The target is isopentenyl phosphate kinase from Metallosphaera.

Target sequence: MGKPSRVIKLGGSVITCKSVPYCLDVQVIRQCIGELSSFAEGLVLVHGGGSFGHYEASRSNNVRITLTAASMQELNAYILREMALKGIKAFPLPGRFYSKETIETILDYGHVPVLYGDIKQNGEIVSGDDLTVLVAKEYSLTALFATDVDGVLLGNRVVNEISSPIKLDTLASKSLDITGGMQRKIEKIFQHKVDAVIFNGKKKGNVYNALHGERIGTFIKVRK

Starting binder sequence: MTVTKEEMEAFAKRMLPNPETFEYFKELLATYKSGDGRLSEEEVDELGINLYFLKKNKKALQR

All structures and binding changes described here came from a computational model that judged predicted interfaces; none was measured.

## Round 1: positions 53 and 60

The first edits were F53Y + A60L. The binder's F53 lay against target L24, F52, E74 and Y78, while A60 made backbone hydrogen bonds to target Y55 and R59.

The variant was predicted to fall far below the starting design, with no reliable placement on the target. A hydroxyl may have been costly in that largely nonpolar patch, though the leucine could also have contributed.

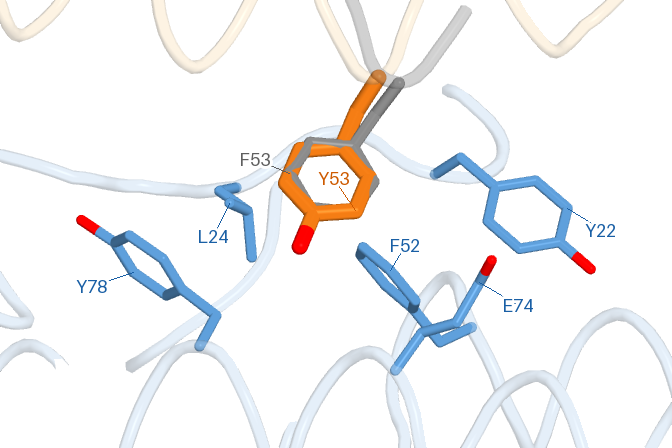
F53Y near target L24, F52, E74 and Y78, with the old side chain gray, the new one orange and target residues blue. Each close-up shows one of several predicted models, with close polar atoms joined by dashes; the discussion ignores those that don't recur across predictions.

## Round 2: positions 49 and 56

I49Q + K56H changed an isoleucine resting on target V26 and a lysine paired with target E74.

With both in place, predicted affinity was much lower, and the complex could not be modelled with confidence. Glutamine is a polar partner for valine, and histidine is short and mostly uncharged, so both contacts plausibly suffered.

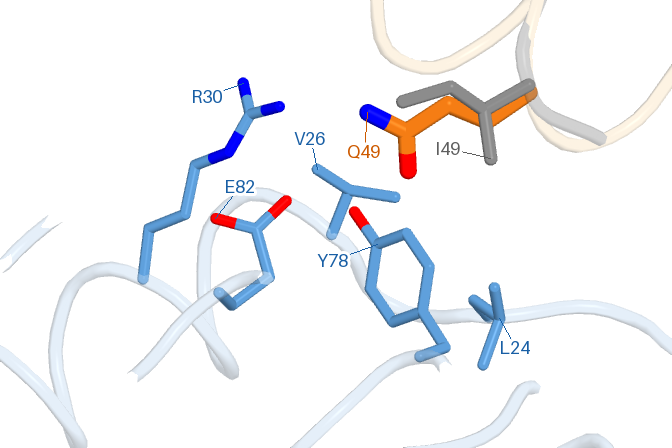
I49Q laid onto the earlier pose, beside target L24, V26 and R30.

## Round 3: positions 24, 42, 57 and 62

Next came Y24F + E42D + N57G + Q62L. The binder's Y24 had covered target V20 and P21, and N57 target Y22; E42 and Q62 only grazed target Q27 and R59, respectively.

Computed binding turned out far weaker. F24 kept only P21, G57 scarcely reached Y22 and L62 had no steady partner, although D42 gained a backbone hydrogen bond with Q27. The binder's F53 also lost target E74, and its L61 lost Y22. Thinner coverage of the target's V20–Y22 loop was a likely cause.

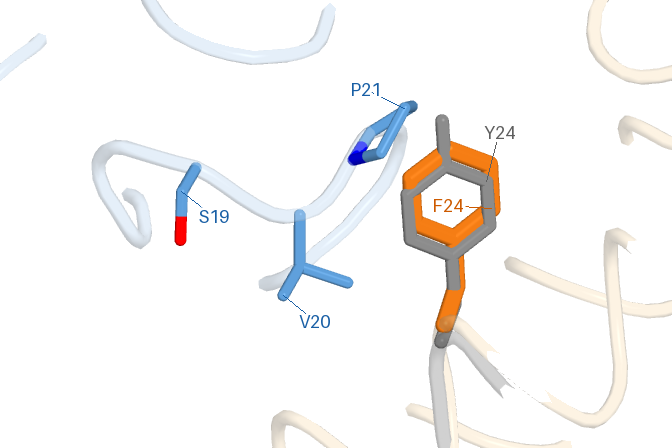
Y24F beside target S19, V20 and P21.

## Round 4: positions 28, 60, 61 and 62

In L28D + A60D + L61K + Q62M, one leucine had touched target C23 and the other target P21, Y22 and Y55. A60 and Q62 had sat by target R59.

The model strongly disfavored this variant relative to the current lead, still the starting design. The binder shifted, no edited residue held a steady contact, and its E46 lost a hydrogen bond to the target's V26 backbone. Charges probably made poor substitutes for leucines on these nonpolar surfaces.

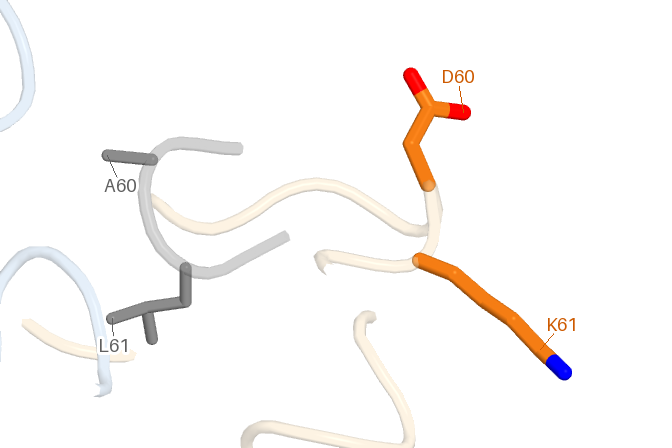
A60D and L61K, with the old binder laid onto the new pose and no target residue close enough to draw.

## Round 5: positions 27 and 60

E27K + A60L replaced a glutamate hydrogen-bonded to target S19 and the alanine whose backbone bonded to target Y55 and R59.

The computed verdict was detrimental. K27 leaned on target V20, while L60 kept the R59 bond and reached target L67. These gains perhaps failed to repay the lost bonds to S19 and Y55. Since L60 allowed a pose here, F53Y became the likelier suspect in round 1.

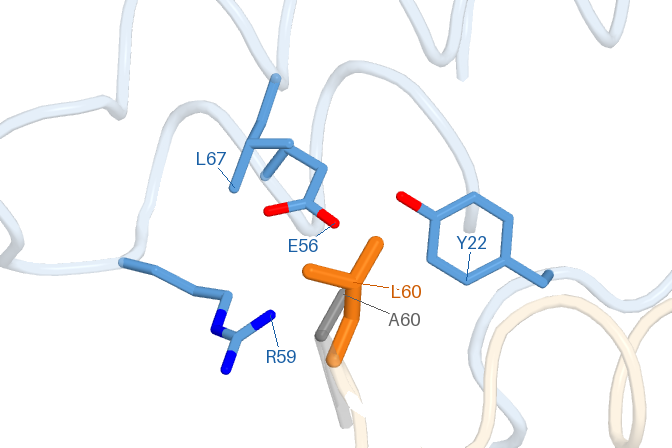
A60L among target Y22, E56, R59 and L67.

## Round 6: positions 24 and 42

Y24D + E42I altered the ring over target V20 and P21 and the glutamate brushing target Q27.

The predicted outlook was strongly negative. D24 touched only V20, I42 found no stable partner, and the binder moved, breaking the bonds from its E46 to the backbone of target V26 and Q27. A small carboxylate likely could not replace a ring stacked against proline.

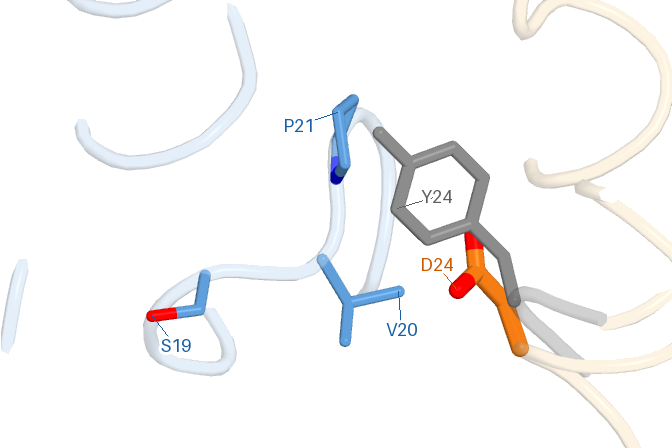
Y24D beside target S19, V20 and P21.

## Round 7: positions 45 and 53

D45E + F53M involved the aspartate salt-bridged to target R30 and the phenylalanine against target L24, F52, E74 and Y78.

This pair was predicted to outperform the current lead, and took its place. E45 kept the salt bridge, and M53 kept L24, F52 and E74 while giving up Y78. Glutamate's longer reach or methionine's flexibility may have eased the fit, but their effects could not be separated.

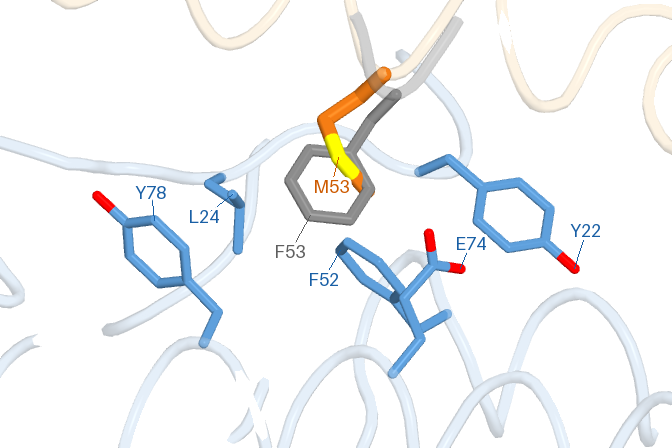
F53M among target L24, F52, E74 and Y78.

## Round 8: positions 28, 49, 50 and 57

L28A + I49R + N50F + N57S was built on that design. The binder's L28, I49 and N57 had met target C23, V26 and Y22, respectively; N50 lay against target C23 and L24 and hydrogen-bonded to the L24 backbone.

Expected affinity dropped sharply, and no trustworthy pose emerged. Phenylalanine could not make that hydrogen bond, and arginine brought charge to a nonpolar contact, either of which might have mattered.

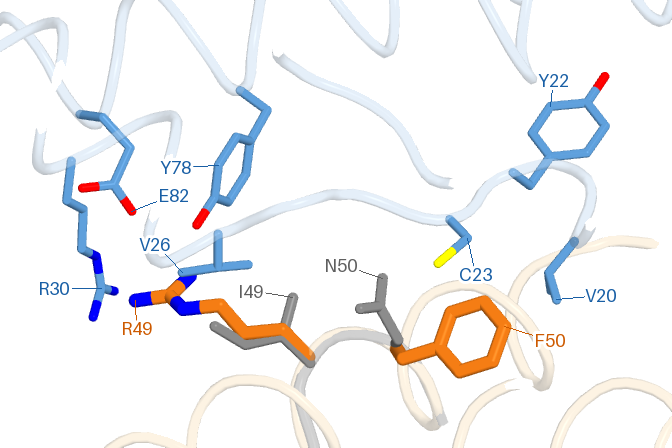
I49R and N50F laid onto the earlier pose, near target C23, V26 and R30.

## Round 9: positions 24, 42, 46 and 61

The edits were Y24K + E42L + E46A + L61F. The binder's Y24 and L61 flanked target P21, and E42 skimmed target Q27. E46 touched target V26 and bonded to the backbone of V26 and Q27, close to the like-charged target D25.

Modelled binding came out weaker. K24 bonded to the target's S19 backbone, L42 rested on Q27, A46 kept only V26, and F61 only P21. E46 had seemingly capped the start of a target helix, and losing that, along with loop packing, may have outweighed any relief from repulsion.

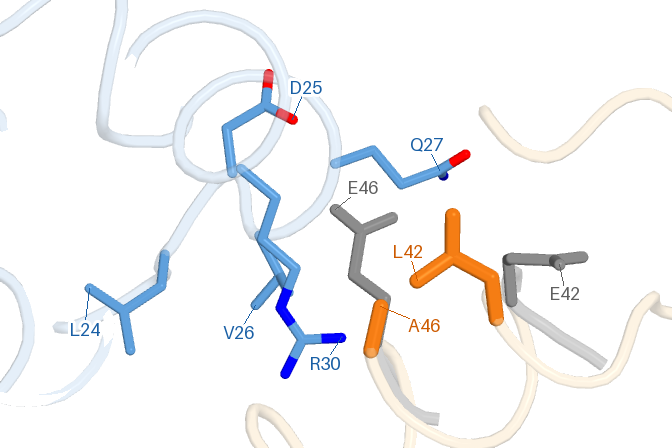
E46A and E42L beside target D25, V26 and Q27.

## Round 10: positions 27 and 41

E27K + E41D changed two peripheral glutamates. In the current lead, E27 only skirted target S19 and V20, and E41 had no steady target contact.

Predicted association was heavily disfavored. K27 settled against V20 and D41 stayed off the target, so the contacts did not explain the loss.

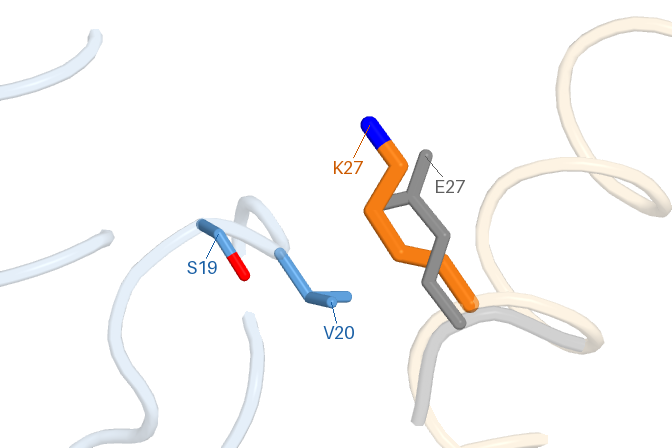
E27K beside target S19 and V20.

## Round 11: positions 42, 45, 50 and 63

E42G + E45F + N50Y + R63L replaced the binder's partners for target R30 (E45) and the L24 backbone (N50), plus two residues glancing off target Q27 and R59.

The model judged this highly detrimental and gave no dependable pose. Aromatic rings had displaced both a salt bridge and a compact hydrogen-bonding group, a probable reason.

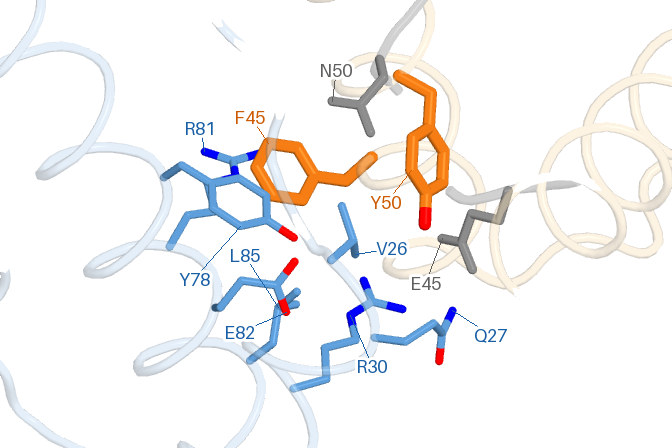
N50Y and E45F near target V26, R30 and Y78.

## Round 12: positions 45, 46, 49 and 61

E45K + E46D + I49L + L61H changed three binder residues facing target V26, Q27 and R30, and the leucine on target P21, Y22 and Y55.

The computed outlook was very poor, with the binder's placement uncertain. Lysine would be expected to repel R30, and aspartate may have been too short for the backbone bonds E46 made.

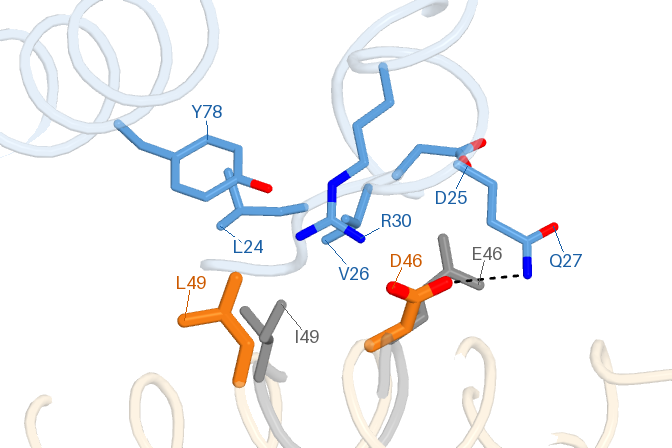
E46D and I49L near target D25, V26, Q27 and R30.

## Round 13: positions 27, 49, 53 and 56

In E27K + I49L + M53F + K56R, the old residues had lightly met target S19 and V20 (E27), covered target V26 (I49) and L24, F52 and E74 (M53), and paired with E74 (K56).

The set was predicted to trail the current lead badly and yielded no convincing complex. Both F53 and K27 had allowed poses before, hinting that side-chain shape at 49 or 56 mattered even with the chemistry preserved.

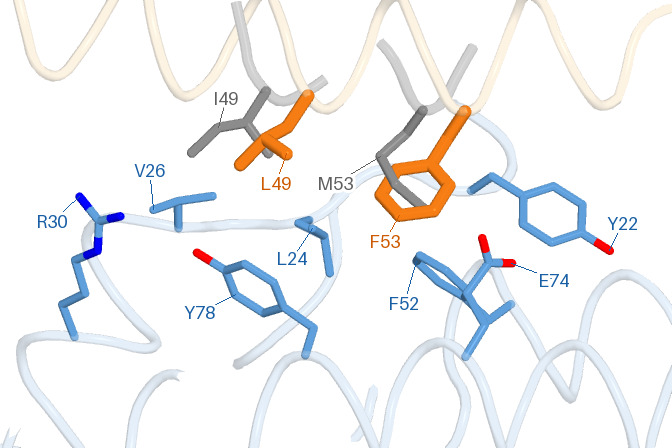
M53F and I49L among target L24, V26, F52 and Y78.

## Round 14: positions 24 and 27

Y24W + E27K altered the tyrosine on target V20 and P21 and the glutamate at the edge of target S19 and V20.

Predicted affinity was far lower, without a credible pose. The larger indole may have fitted the loop poorly, but it was not tested alone.

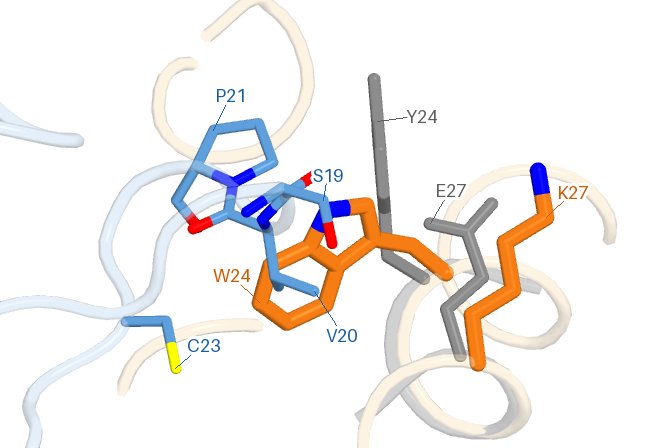
Y24W and E27K laid onto the earlier pose, beside target S19, V20 and P21.

## Round 15: positions 27, 45, 56 and 60

E27K + E45K + K56Q + A60K changed the binder's salt-bridge partners for target R30 and E74, its light contact with target S19 and V20, and the alanine by target Y22 and R59.

Computed binding proved much weaker, and no pose could be trusted. Neither salt bridge could survive, and new lysines near R30 and R59 probably added repulsion.

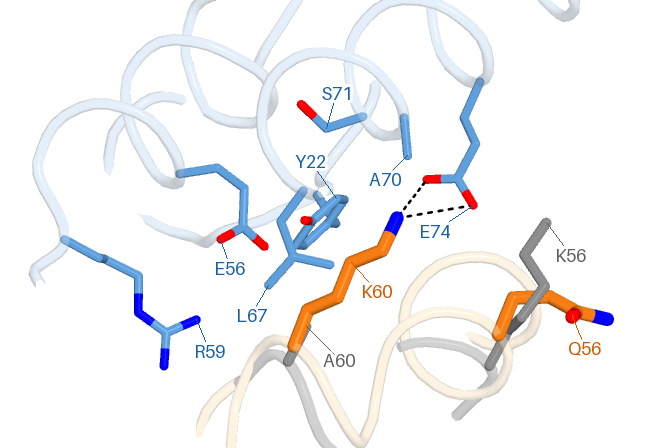
A60K and K56Q near target Y22, R59 and E74.

## Round 16: positions 28 and 54

L28I + L54M exchanged one leucine on target C23 and another just reaching target V20 and P21.

The model favored the current lead over this variant. I28 added V20 to its C23 contact, and M54 remained marginal. The binder's M53 gained target Y22 while its L61 lost target Y55, a trade that did not clearly account for the decline.

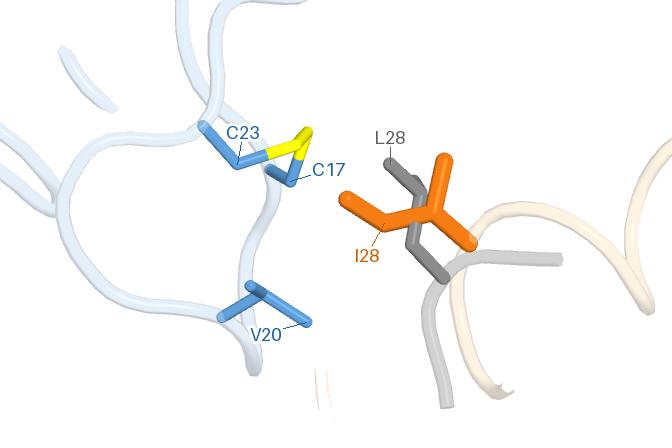
L28I beside target C17, V20 and C23.

## Round 17: positions 19, 27, 35 and 61

In P19K + E27K + G35D + L61I, the binder's P19 and G35 had no steady target contact. E27 grazed target S19 and V20, and L61 lay on target P21, Y22 and Y55.

The predicted effect was beneficial, and this variant became the current lead. K19 and D35 stayed off the target, while K27 lay along S19 and V20. I61 kept P21 and Y22, lost Y55 and made a backbone hydrogen bond with target R59; the binder's R63 now bonded to target N62 and touched target V63. A better-seated C-terminus may have helped, but no single edit could be credited, least of all E27K, which several poorer variants shared.

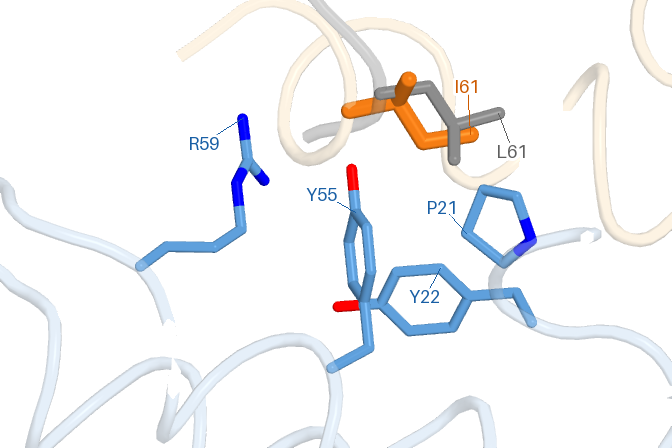
L61I among target P21, Y22, Y55 and R59.

## Round 18: positions 43, 46, 50 and 62

E43R + E46T + N50S + Q62R changed two residues at the fringe of target Q27 and R59, plus E46 and N50, which bonded to the target backbone at L24, V26 and Q27.

The binding outlook was computed to be far worse, with no well-defined pose. Threonine and serine were probably too short to preserve those bonds.

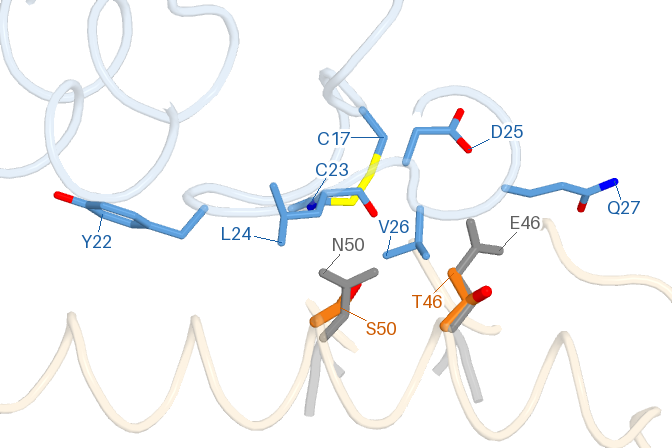
E46T and N50S near target C23, L24, V26 and Q27.

## What this target wants

The round 17 design was the best overall and was predicted to bind far better than the start, with a confidently modelled interface. It carried P19K + E27K + G35D + D45E + F53M + L61I.

Final binder sequence: MTVTKEEMEAFAKRMLPNKETFEYFKKLLATYKSDDGRLSEEEVEELGINLYMLKKNKKAIQR

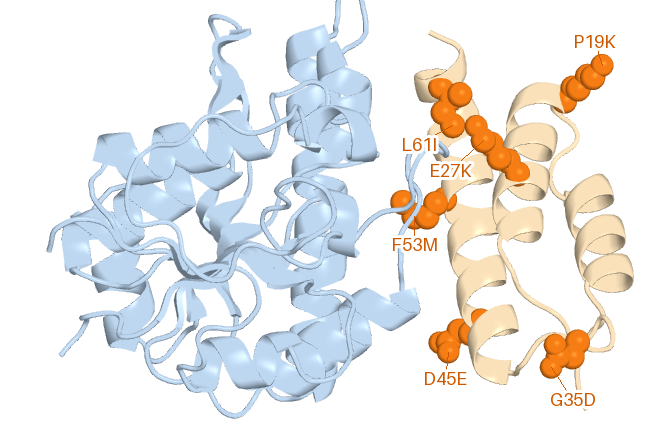
The whole final complex, with the target pale blue, the binder pale orange and side chains that differ from the start as orange spheres.

The predictions favored a binder whose third helix carried most of the interface, though edits always came in groups, so each preference is an inference. Binder E46 and N50 supplied polar groups of suitable reach for the target backbone at L24, V26 and Q27. An acid at 45 paired with target R30, and lysine at 56 with target E74. Nonpolar I49 covered target V26, and M53 filled the patch at target L24 and F52.

Around the target's S19–C23 loop, the model favored tyrosine at binder position 24, leucine at 28, asparagine at 57, a small residue at 60 and an aliphatic one at 61. It disfavored variants that put charges on nonpolar contacts, broke the salt bridges, or shortened or enlarged the backbone-bonding side chains at 46 and 50.